The starting design was a 117-residue nanobody set against helices and loops of uracil-DNA glycosylase from Campylobacter concisus.

Target sequence: MQINLNDVKIEPSWKEVLKDEFLSENFARIKENFLKAKSAGVVYPPSGLIFNAFNLTPFHDVKVVILGQDPYHGANQAMGLSFSVPSGVRVPPSLVNIYKEIYADLGIKEPNSGDLTKWAKQGVLLLNSTLSVSAGAANSHASFGWQGFTDAVIRKISENLQNVVFMLWGNPAKAKAPLIDASKHLILEAAHPSPLARGAFFGCRHFSKANIYLAKHGKTPIEWDLNTKI

Starting nanobody: EVQLVESGGGLVQPGRSLTLSCAASGSISFSNLMGWYRQAPGKQRELVAAIYGRTTAYADSVKGRFTISRDNAKNSIYLQMNSLRPEDTALYYCARIAFGIKYTIYWGQGTQVTVSS

Folding the sequences together gives this model.
């Protein structure tokens, strides 16, 4: 399959930074597999949201990366942002635990919404390692080549930006640490926020640690409180 | 609307200590991201120390000598400055660092620290 770069619908700074990846055989394979999956059934998130994290967080605005795994596979959940669900959708258990940690860390009251768009607009790249999934079939697109694409994203951030915070939760995310130049960036590791990790996530204080690091490096800290205007 | 009022500056001899205080007026607590900056004559204003929740950070030039702390009941932050050196001479500012998209810092009026024999 041949990729025409003009047909790749992504925010312009990301299109330029990832140009070689979009023109690669790996991305051609991703697109072929994705189109086959769409013809065979329902795929999440909707096609217009596949690159939502990139569209909301331009390359040079990236201040924090929160790495997730694959999209939610239930109806109306996945929105192209790791851990995030649209307003009005039940907040998933991992995000409930993220909110509990933010409360313990900073005293910020748990919001009613699971929509993390306000974080993304402030420079939080909410990046899943796999960007699509078939309905009802968790991790079903893991072999499509998405991890090679998202590894390239992480490498480009590490190589071309300075003083970015990477939050790596759980062993699959922590395995990405070698892609990141720790002399240039802050790597914050913790257990996964899933209830299945039996609360080992709590006490990590990543939200205060990220903001103090950003402030030290002259970058505007993230308003983690979703109930405030930005 | 929130005002930041520094106090505790003065003239001290090298090797001595000084405590700066910063009180917030108004209804906003010091649970925000707060810091101390300083500006020496002819130099740019630089971050000295910052505090957010229980997390602190320091400029390399003051690590081990200065300590930032917070008293939430008094809506105040403090800078304990030990082993003062002539190069610590500066106007010290309390600051609140705004969150979000635009880089904005809300400043106090400043308090002068002069380290001289």
């Amino acid at each position: 399959m041949q990729i025409n770069l003009n047909d790749v619908k992504i925010e312009p700074s990301w299109k330029e930074v990832l140009k070689d990846e979009f023109l690669s055989e790996n991305f051609a394979r991703i697109k072929e597999n994705f189109l086959k999956a769409k013809s065979a059934g329902v795929v999440y998130p909707p096609s217009g949201l596949i690159f939502n994290a990139f569209n909301l967080t331009p390359f040079h605005d990236v201040k924090v990366v929160i790495l997730g795994q694959d999209p939610y596979h239930g109806a109306n959940q996945a929105m192209g942002l790791s851990f995030s669900v649209p307003s009005g959708v039940r907040v998933p258990p991992s995000l409930v635990n993220i909110y509990k940690e933010i409360y313990a860390d900073l005293g910020i009251k748990e919001p009613n919404s699971g929509d993390l768009t306000k974080w993304a607009k402030q420079g939080v790249l909410l990046l899943n390692s796999t960007l699509s999934v078939s309905a009802g079939a968790a991790n079903s697109h893991a072999s499509f080549g998405w991890q090679g694409f998202t590894d390239a994203v992480i490498r480009k951030i590490s190589e071309n930006l300075q003083n970015v915070v990477f939050m790596l939760w759980g062993n699959p995310a922590k395995a990405k640490a070698p892609l990141i130049d720790a002399s240039k960036h802050l790597i914050l590791e913790a257990a996964h926020p899933s209830p299945l990790a039996r609360g080992a996530f709590f006490g990590c204080r990543h939200f205060s640690k990220a903001n103090i690091y950003l402030a030290k490096h002259g970058k505007t800290p993230i308003e983690w409180d979703l109930n405030t205007k930005i | 609307e929130v005002q930041l009022v520094e106090s505790g500056g003065g003239l001290v001899q090298p090797g001595r200590s000084l405590t700066l205080s910063c009180a917030a007026s108004g209804s906003i607590s010091f649970s925000n991201l707060m810091g101390w900056y300083r500006q020496a004559p002819g130099k740019q204003r630089e971050l000295v120390a910052a505090i957010y929740g229980r997390t602190t950070a320091y400029a390399d030039s003051v690590k081990g000598r200065f300590t930032i702390s917070r008293d939430n009941a008094k809506n105040s932050i403090y800078l304990q400055m030990n082993s003062l050196r002539p190069e610590d001479t500066a106007l010290y500012y309390c600051a609140r660092i705004a969150f979000g998209i635009k880089y904005t810092i809300y400043w106090g009026q400043g308090t002068q620290v002069t380290v001289s024999s």

Numbering ran sequentially along each chain, without an antibody scheme. In CDR2, binder Tyr52 and Thr55 rested on the target helix bearing Ser208 and Ile212, while binder Leu33 and Leu47 lay farther along it. CDR3 covered the target loop from Gly218 to Glu223, with a backbone hydrogen bond joining binder Gly100 to target Pro221. All structures and binding effects were computed rather than measured, and may be mistaken. Each variant was compared with the template, the best design up to that point.

## Variant 1: F99Y, G100L

The predicted effect of F99Y with G100L was negative. Binder Tyr99 added a hydrogen bond to target Asn211, but Leu100 lost glycine's backbone bonds to target Lys63 and Pro221. Glycine may have allowed a close approach that a side chain obstructed.

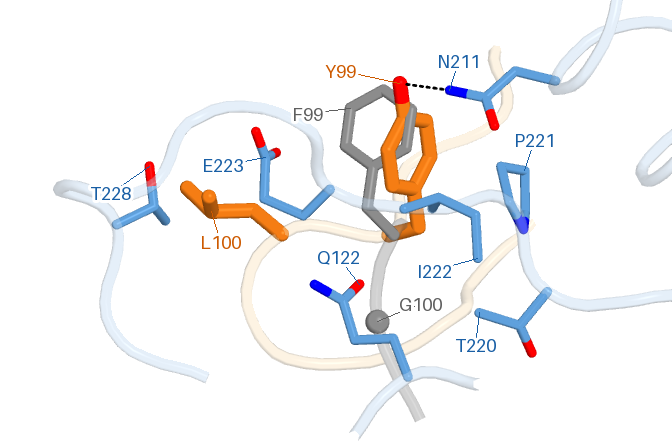
F99Y and G100L are shown near target Asn211, Pro221 and Glu223, with old side chains gray, new ones orange and target residues blue. Here and below, any dashes link polar atoms that lie close in one sampled model; the text goes by what most predictions agree on, which may be fewer bonds.

## Variant 2: I51F, R54Y, Y103E

Together, I51F, R54Y and Y103E had a strongly negative predicted effect. Binder Glu103 hydrogen-bonded to target Thr220 but no longer covered Gly218 and Lys219 as tyrosine had, and binder Gly100 lost its bond to target Pro221. New contacts from binder Tyr54 around target Asp105 apparently did not compensate.

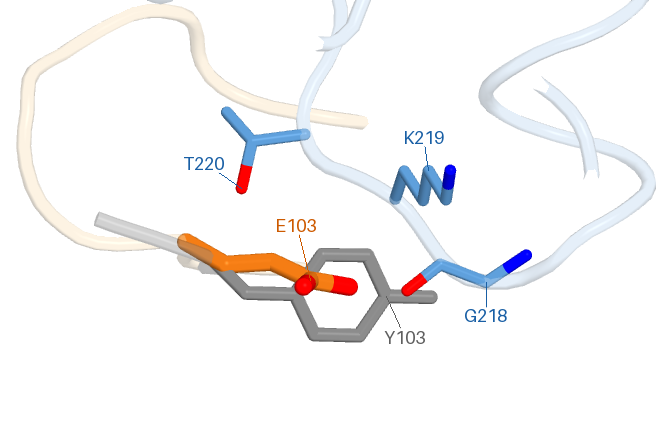
Y103E is shown beside target Gly218, Lys219 and Thr220.

## Variant 3: A98R, F99P

For A98R and F99P the predicted effect was positive, and both entered the template. Binder Arg98, like alanine, only grazed the target, while Pro99 kept phenylalanine's contacts with target Pro221 and Glu223 but not Ile222. The contacts did not explain the gain, though proline may have stiffened CDR3.

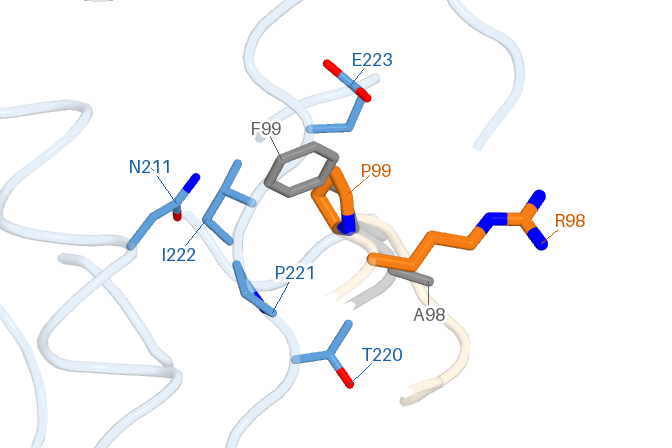
A98R and F99P appear near target Thr220, Pro221 and Glu223.

## Variant 4: F30L, Y52A, Y103G

F30L, Y52A and Y103G gave a positive predicted effect and were carried forward. Each smaller side chain touched less of the target, but binder Ser31 gained a backbone hydrogen bond to target Leu106 and packing against Leu106 and Ile108. The combined loss of bulk may have let CDR1 settle closer.

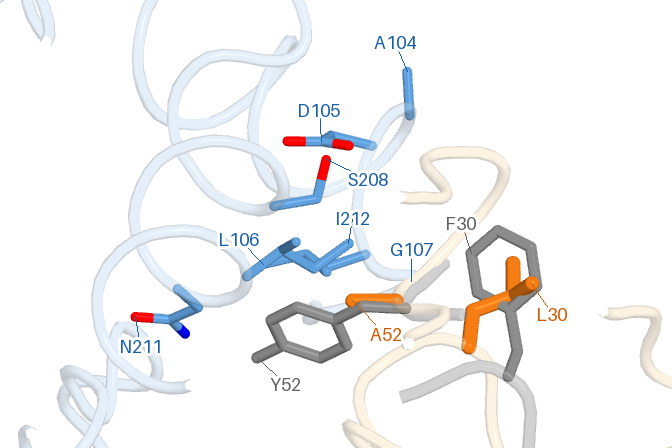
F30L and Y52A are shown with target Leu106, Ser208 and Ile212.

## Variant 5: A52Y, T55S

Pairing A52Y with T55S had a negative predicted effect. Binder Tyr52 regained target Leu106 and Asn211, but Ser55, lacking threonine's methyl group, lost target Lys209 and Ile212 while still bonding to Ser208. Binder Ser31 also lost its packing.

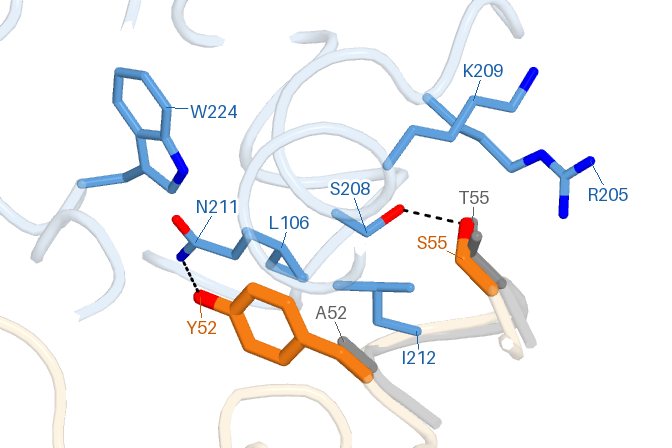
A52Y and T55S appear beside target Ser208, Asn211 and Ile212.

## Variant 6: L33F, A52Y, T55S

With L33F added to A52Y and T55S, the predicted effect was again negative. The larger binder Phe33 reached target Ala215, yet the same packing was lost at binder positions 31 and 55.

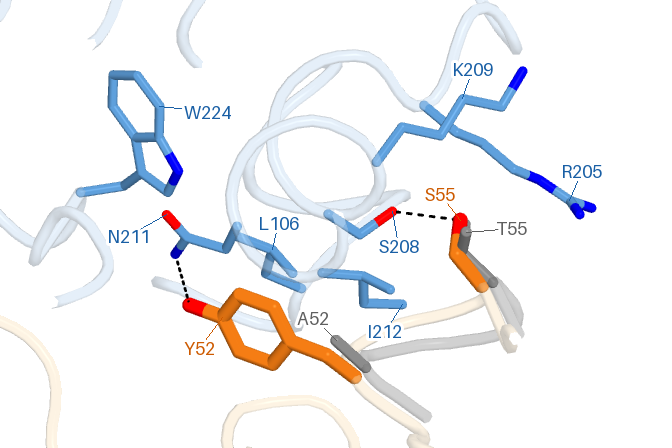
A52Y and T55S are shown with target Leu106, Ser208 and Lys209.

## Variant 7: L33F, T55S

L33F and T55S alone produced a negative predicted effect. Binder Phe33 again reached target Ala215, while Ser55 kept only its hydrogen bond to target Ser208. The added ring apparently could not offset the thinner packing elsewhere.

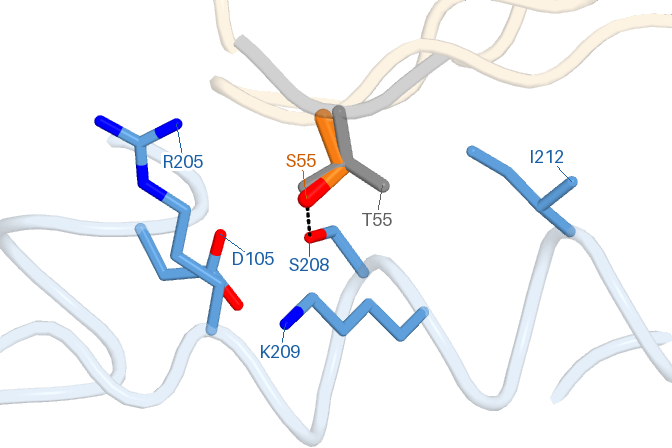
T55S is shown near target Ser208, Lys209 and Ile212.

## Variant 8: I97K, I101Q

The predicted effect of I97K and I101Q was strongly negative. Binder Lys97 exchanged packing on target Ala215 and Pro221 for a hydrogen bond to the Ala215 backbone. Binder Gln101 lost isoleucine's contacts with target Gln122 and Ile230. Long polar side chains probably suited these largely nonpolar contacts poorly.

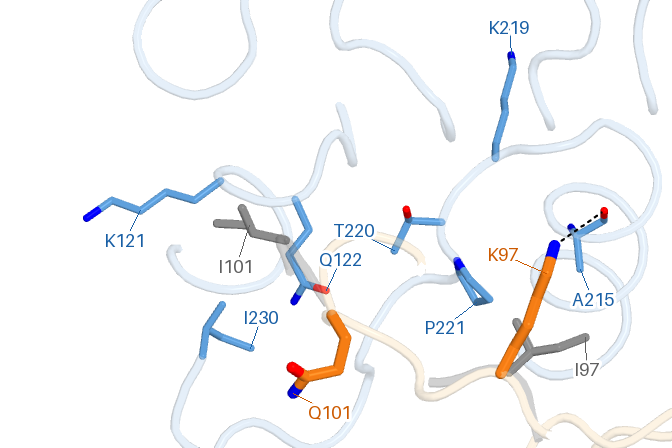
I97K and I101Q appear with target Gln122, Ala215, Pro221 and Ile230.

## Variant 9: T55L, T56Y

T55L with T56Y had a negative predicted effect. Without a hydroxyl, binder Leu55 lost the hydrogen bond to target Ser208, and it also left Ile212. Binder position 56, already peripheral, found no lasting contact as tyrosine.

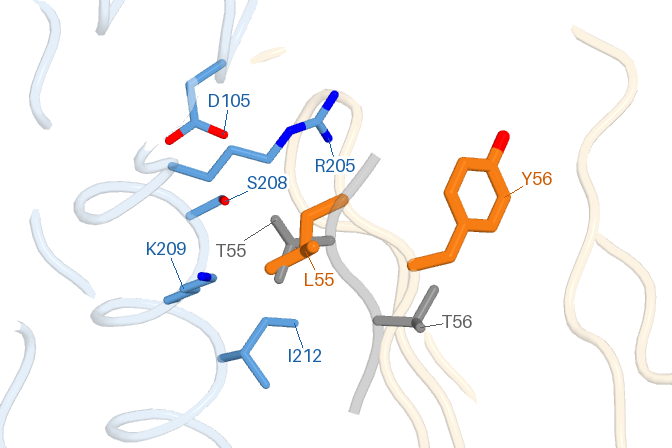
T55L and T56Y are shown near target Ser208, Lys209 and Ile212.

## Variant 10: T55E, T56Y, G100L

For T55E, T56Y and G100L, the predicted effect was strongly negative. Binder Glu55 traded the bond to target Ser208 for a salt bridge with Arg205. Binder Leu100 touched target Gln122, Glu223 and Ile230 but gave up the backbone bond to Pro221. Losing anchors in both loops may explain the size of the decline.

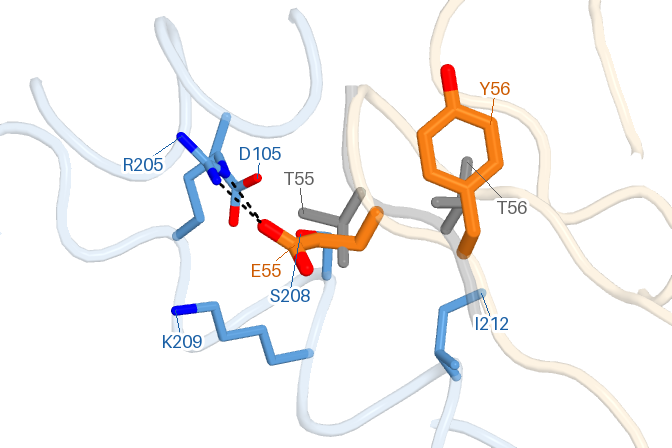
T55E and T56Y appear beside target Arg205 and Ser208.

## Variant 11: R54E, G100Y, I101H

Combining R54E, G100Y and I101H gave a negative predicted effect. Binder Glu54 removed a positive charge from beside target Arg205, which should have eased repulsion. However, binder Tyr100 bonded to target Lys229 instead of Pro221, and binder His101 lost isoleucine's hold on target Gln122 and Ile230.

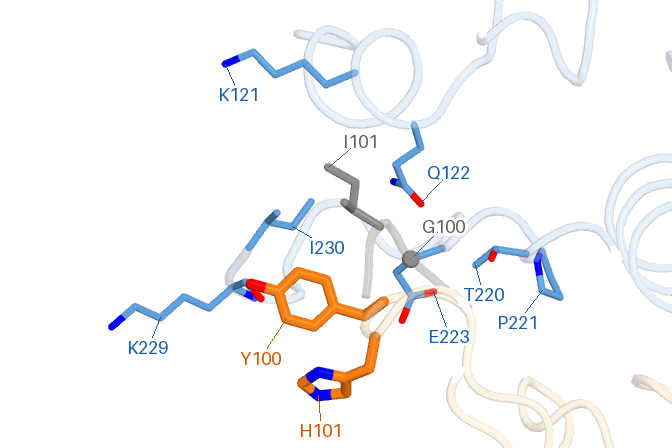
G100Y and I101H are shown with target Pro221, Lys229 and Ile230.

## Variant 12: L33F, R54E, T55E

L33F, R54E and T55E were negative in their joint predicted effect. Both binder glutamates formed salt bridges with target Arg205, and binder Phe33 reached target Ala215. The hydrogen bond to target Ser208 disappeared, however, as did binder Leu30's contact with target Leu106, suggesting that charge pairing could not replace close fit.

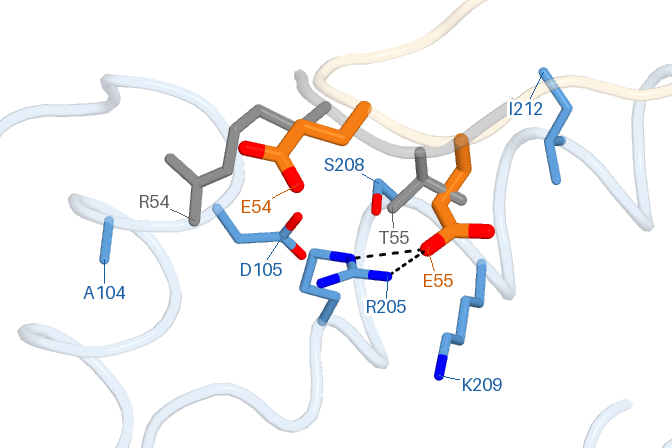
R54E and T55E appear near target Asp105, Arg205 and Ser208.

## Variant 13: A52Y, T55S, A57G

The predicted effect of A52Y, T55S and A57G was slightly positive, and this variant became the template. Binder Tyr52 reached target Leu106 and Asn211, binder Ser55 kept the bond to target Ser208, and binder Asp60 formed a salt bridge with target Lys216. Variant 5 had these features too and differed only in lacking A57G, so that edit tipped the balance. Binder Gly57, like alanine, merely brushed target Ile212, leaving the reason unclear.

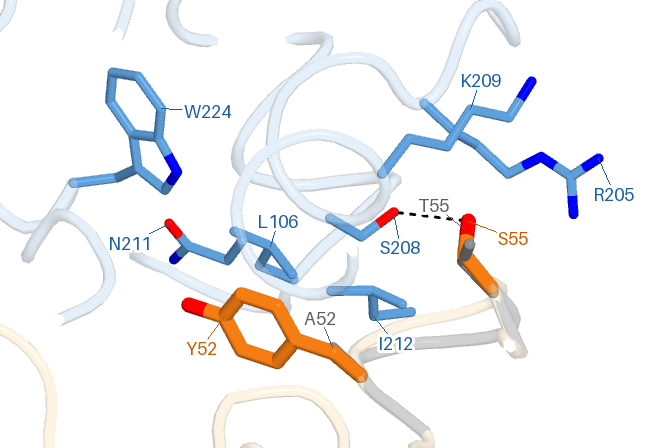
A52Y and T55S are shown against target Leu106, Ser208 and Asn211.

## Variant 14: S31V, G53Y, A59Y

S31V, G53Y and A59Y had a strongly negative predicted effect. Binder Val31 touched target Ile108 but lost serine's backbone bond to Leu106. Binder Tyr53 spread over target Asp105 to Gly107, while binder Tyr59 found no stable partner. Extra bulk beside this stretch of the target may have displaced CDR1.

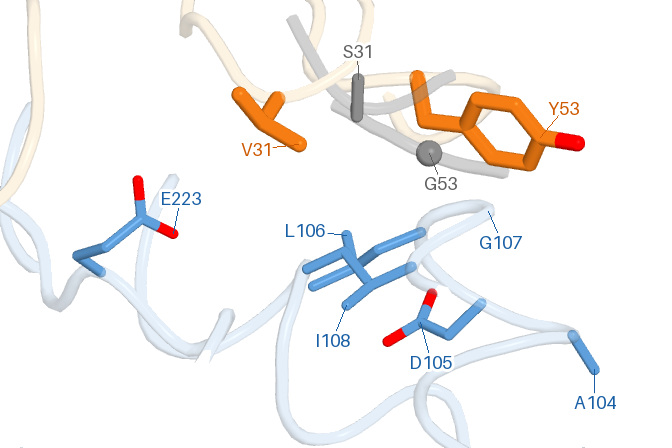
S31V and G53Y appear with target Asp105, Leu106, Gly107 and Ile108.

## Variant 15: Y52E, I101L, K102G

For Y52E, I101L and K102G the predicted effect was roughly neutral, and the template stayed unchanged. Binder Glu52 kept much of tyrosine's packing and hydrogen-bonded to target Asn211, while binder Leu101 preserved isoleucine's contacts. A new backbone bond from binder Gly102 to target Ile230 may have balanced the one lost at binder Ser31.

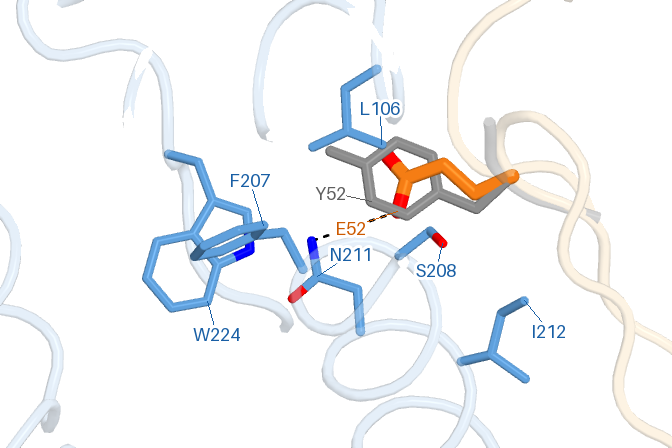
Y52E is shown among target Leu106, Ser208, Asn211 and Ile212.

## Variant 16: P99L, I101T, G103Y

P99L, I101T and G103Y had a positive predicted effect and were kept. Unlike glycine, binder Tyr103 covered target Gly218 to Thr220 and made a backbone hydrogen bond to Thr220. Binder Leu99 stayed on target Pro221 and Glu223, and binder Tyr52 gained contact with target Trp224 and a bond to Asn211. These gains plausibly outweighed binder Thr101's retreat from target Gln122 and Ile230.

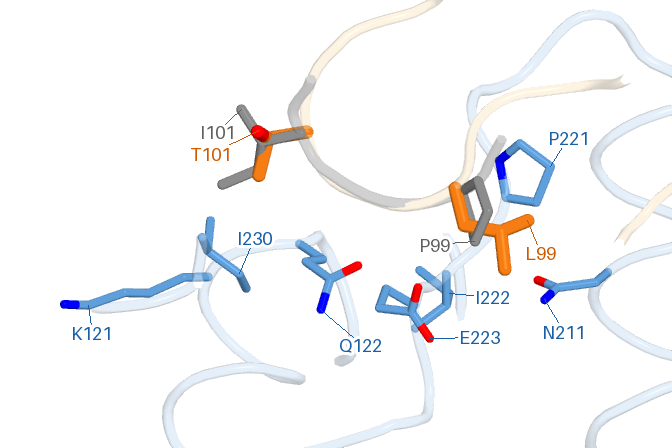
P99L and I101T appear near target Gln122, Pro221, Glu223 and Ile230.

## The resulting design

Variant 16 was the best overall, with a confidently modelled interface and predicted binding far better than the start's. Its net edits were F30L, T55S, A57G, A98R, F99L and I101T.

Final nanobody: EVQLVESGGGLVQPGRSLTLSCAASGSISLSNLMGWYRQAPGKQRELVAAIYGRSTGYADSVKGRFTISRDNAKNSIYLQMNSLRPEDTALYYCARIRLGTKYTIYWGQGTQVTVSS

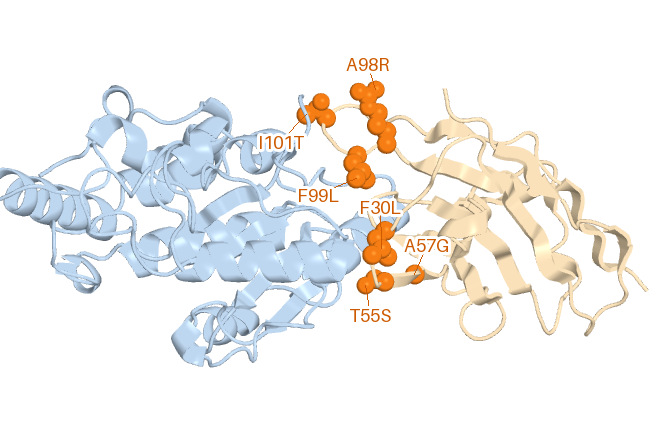
The final complex is shown with the target pale blue, the binder pale orange and side chains that differ from the start as orange spheres.

Along the target helix, the predictions favored a small hydroxyl side chain at binder position 55, bonding to target Ser208, with Gly57 accompanying the binder's Tyr52 and Ser55. Tyr52 packed broadly, although alanine and glutamate were tolerated in combination with other edits. At the edges, binder Leu30 and the Ser31 backbone held target Leu106, binder Arg54 engaged target Asp105 and Arg205, and binder Asp60 paired with target Lys216.

Around target Pro221, the predictions favored nonpolar side chains at binder positions 33, 97 and 99, and glycine at 100 for its backbone bond. Binder Tyr103 covered the adjoining target loop, though one improved template did without it. The changes to avoid, each tested only alongside others, were bulk at binder positions 53, 56 and 100, phenylalanine at 33, valine at 31, lysine at 97, glutamate at 103, and loss of the hydroxyl at 55, even in exchange for a salt bridge.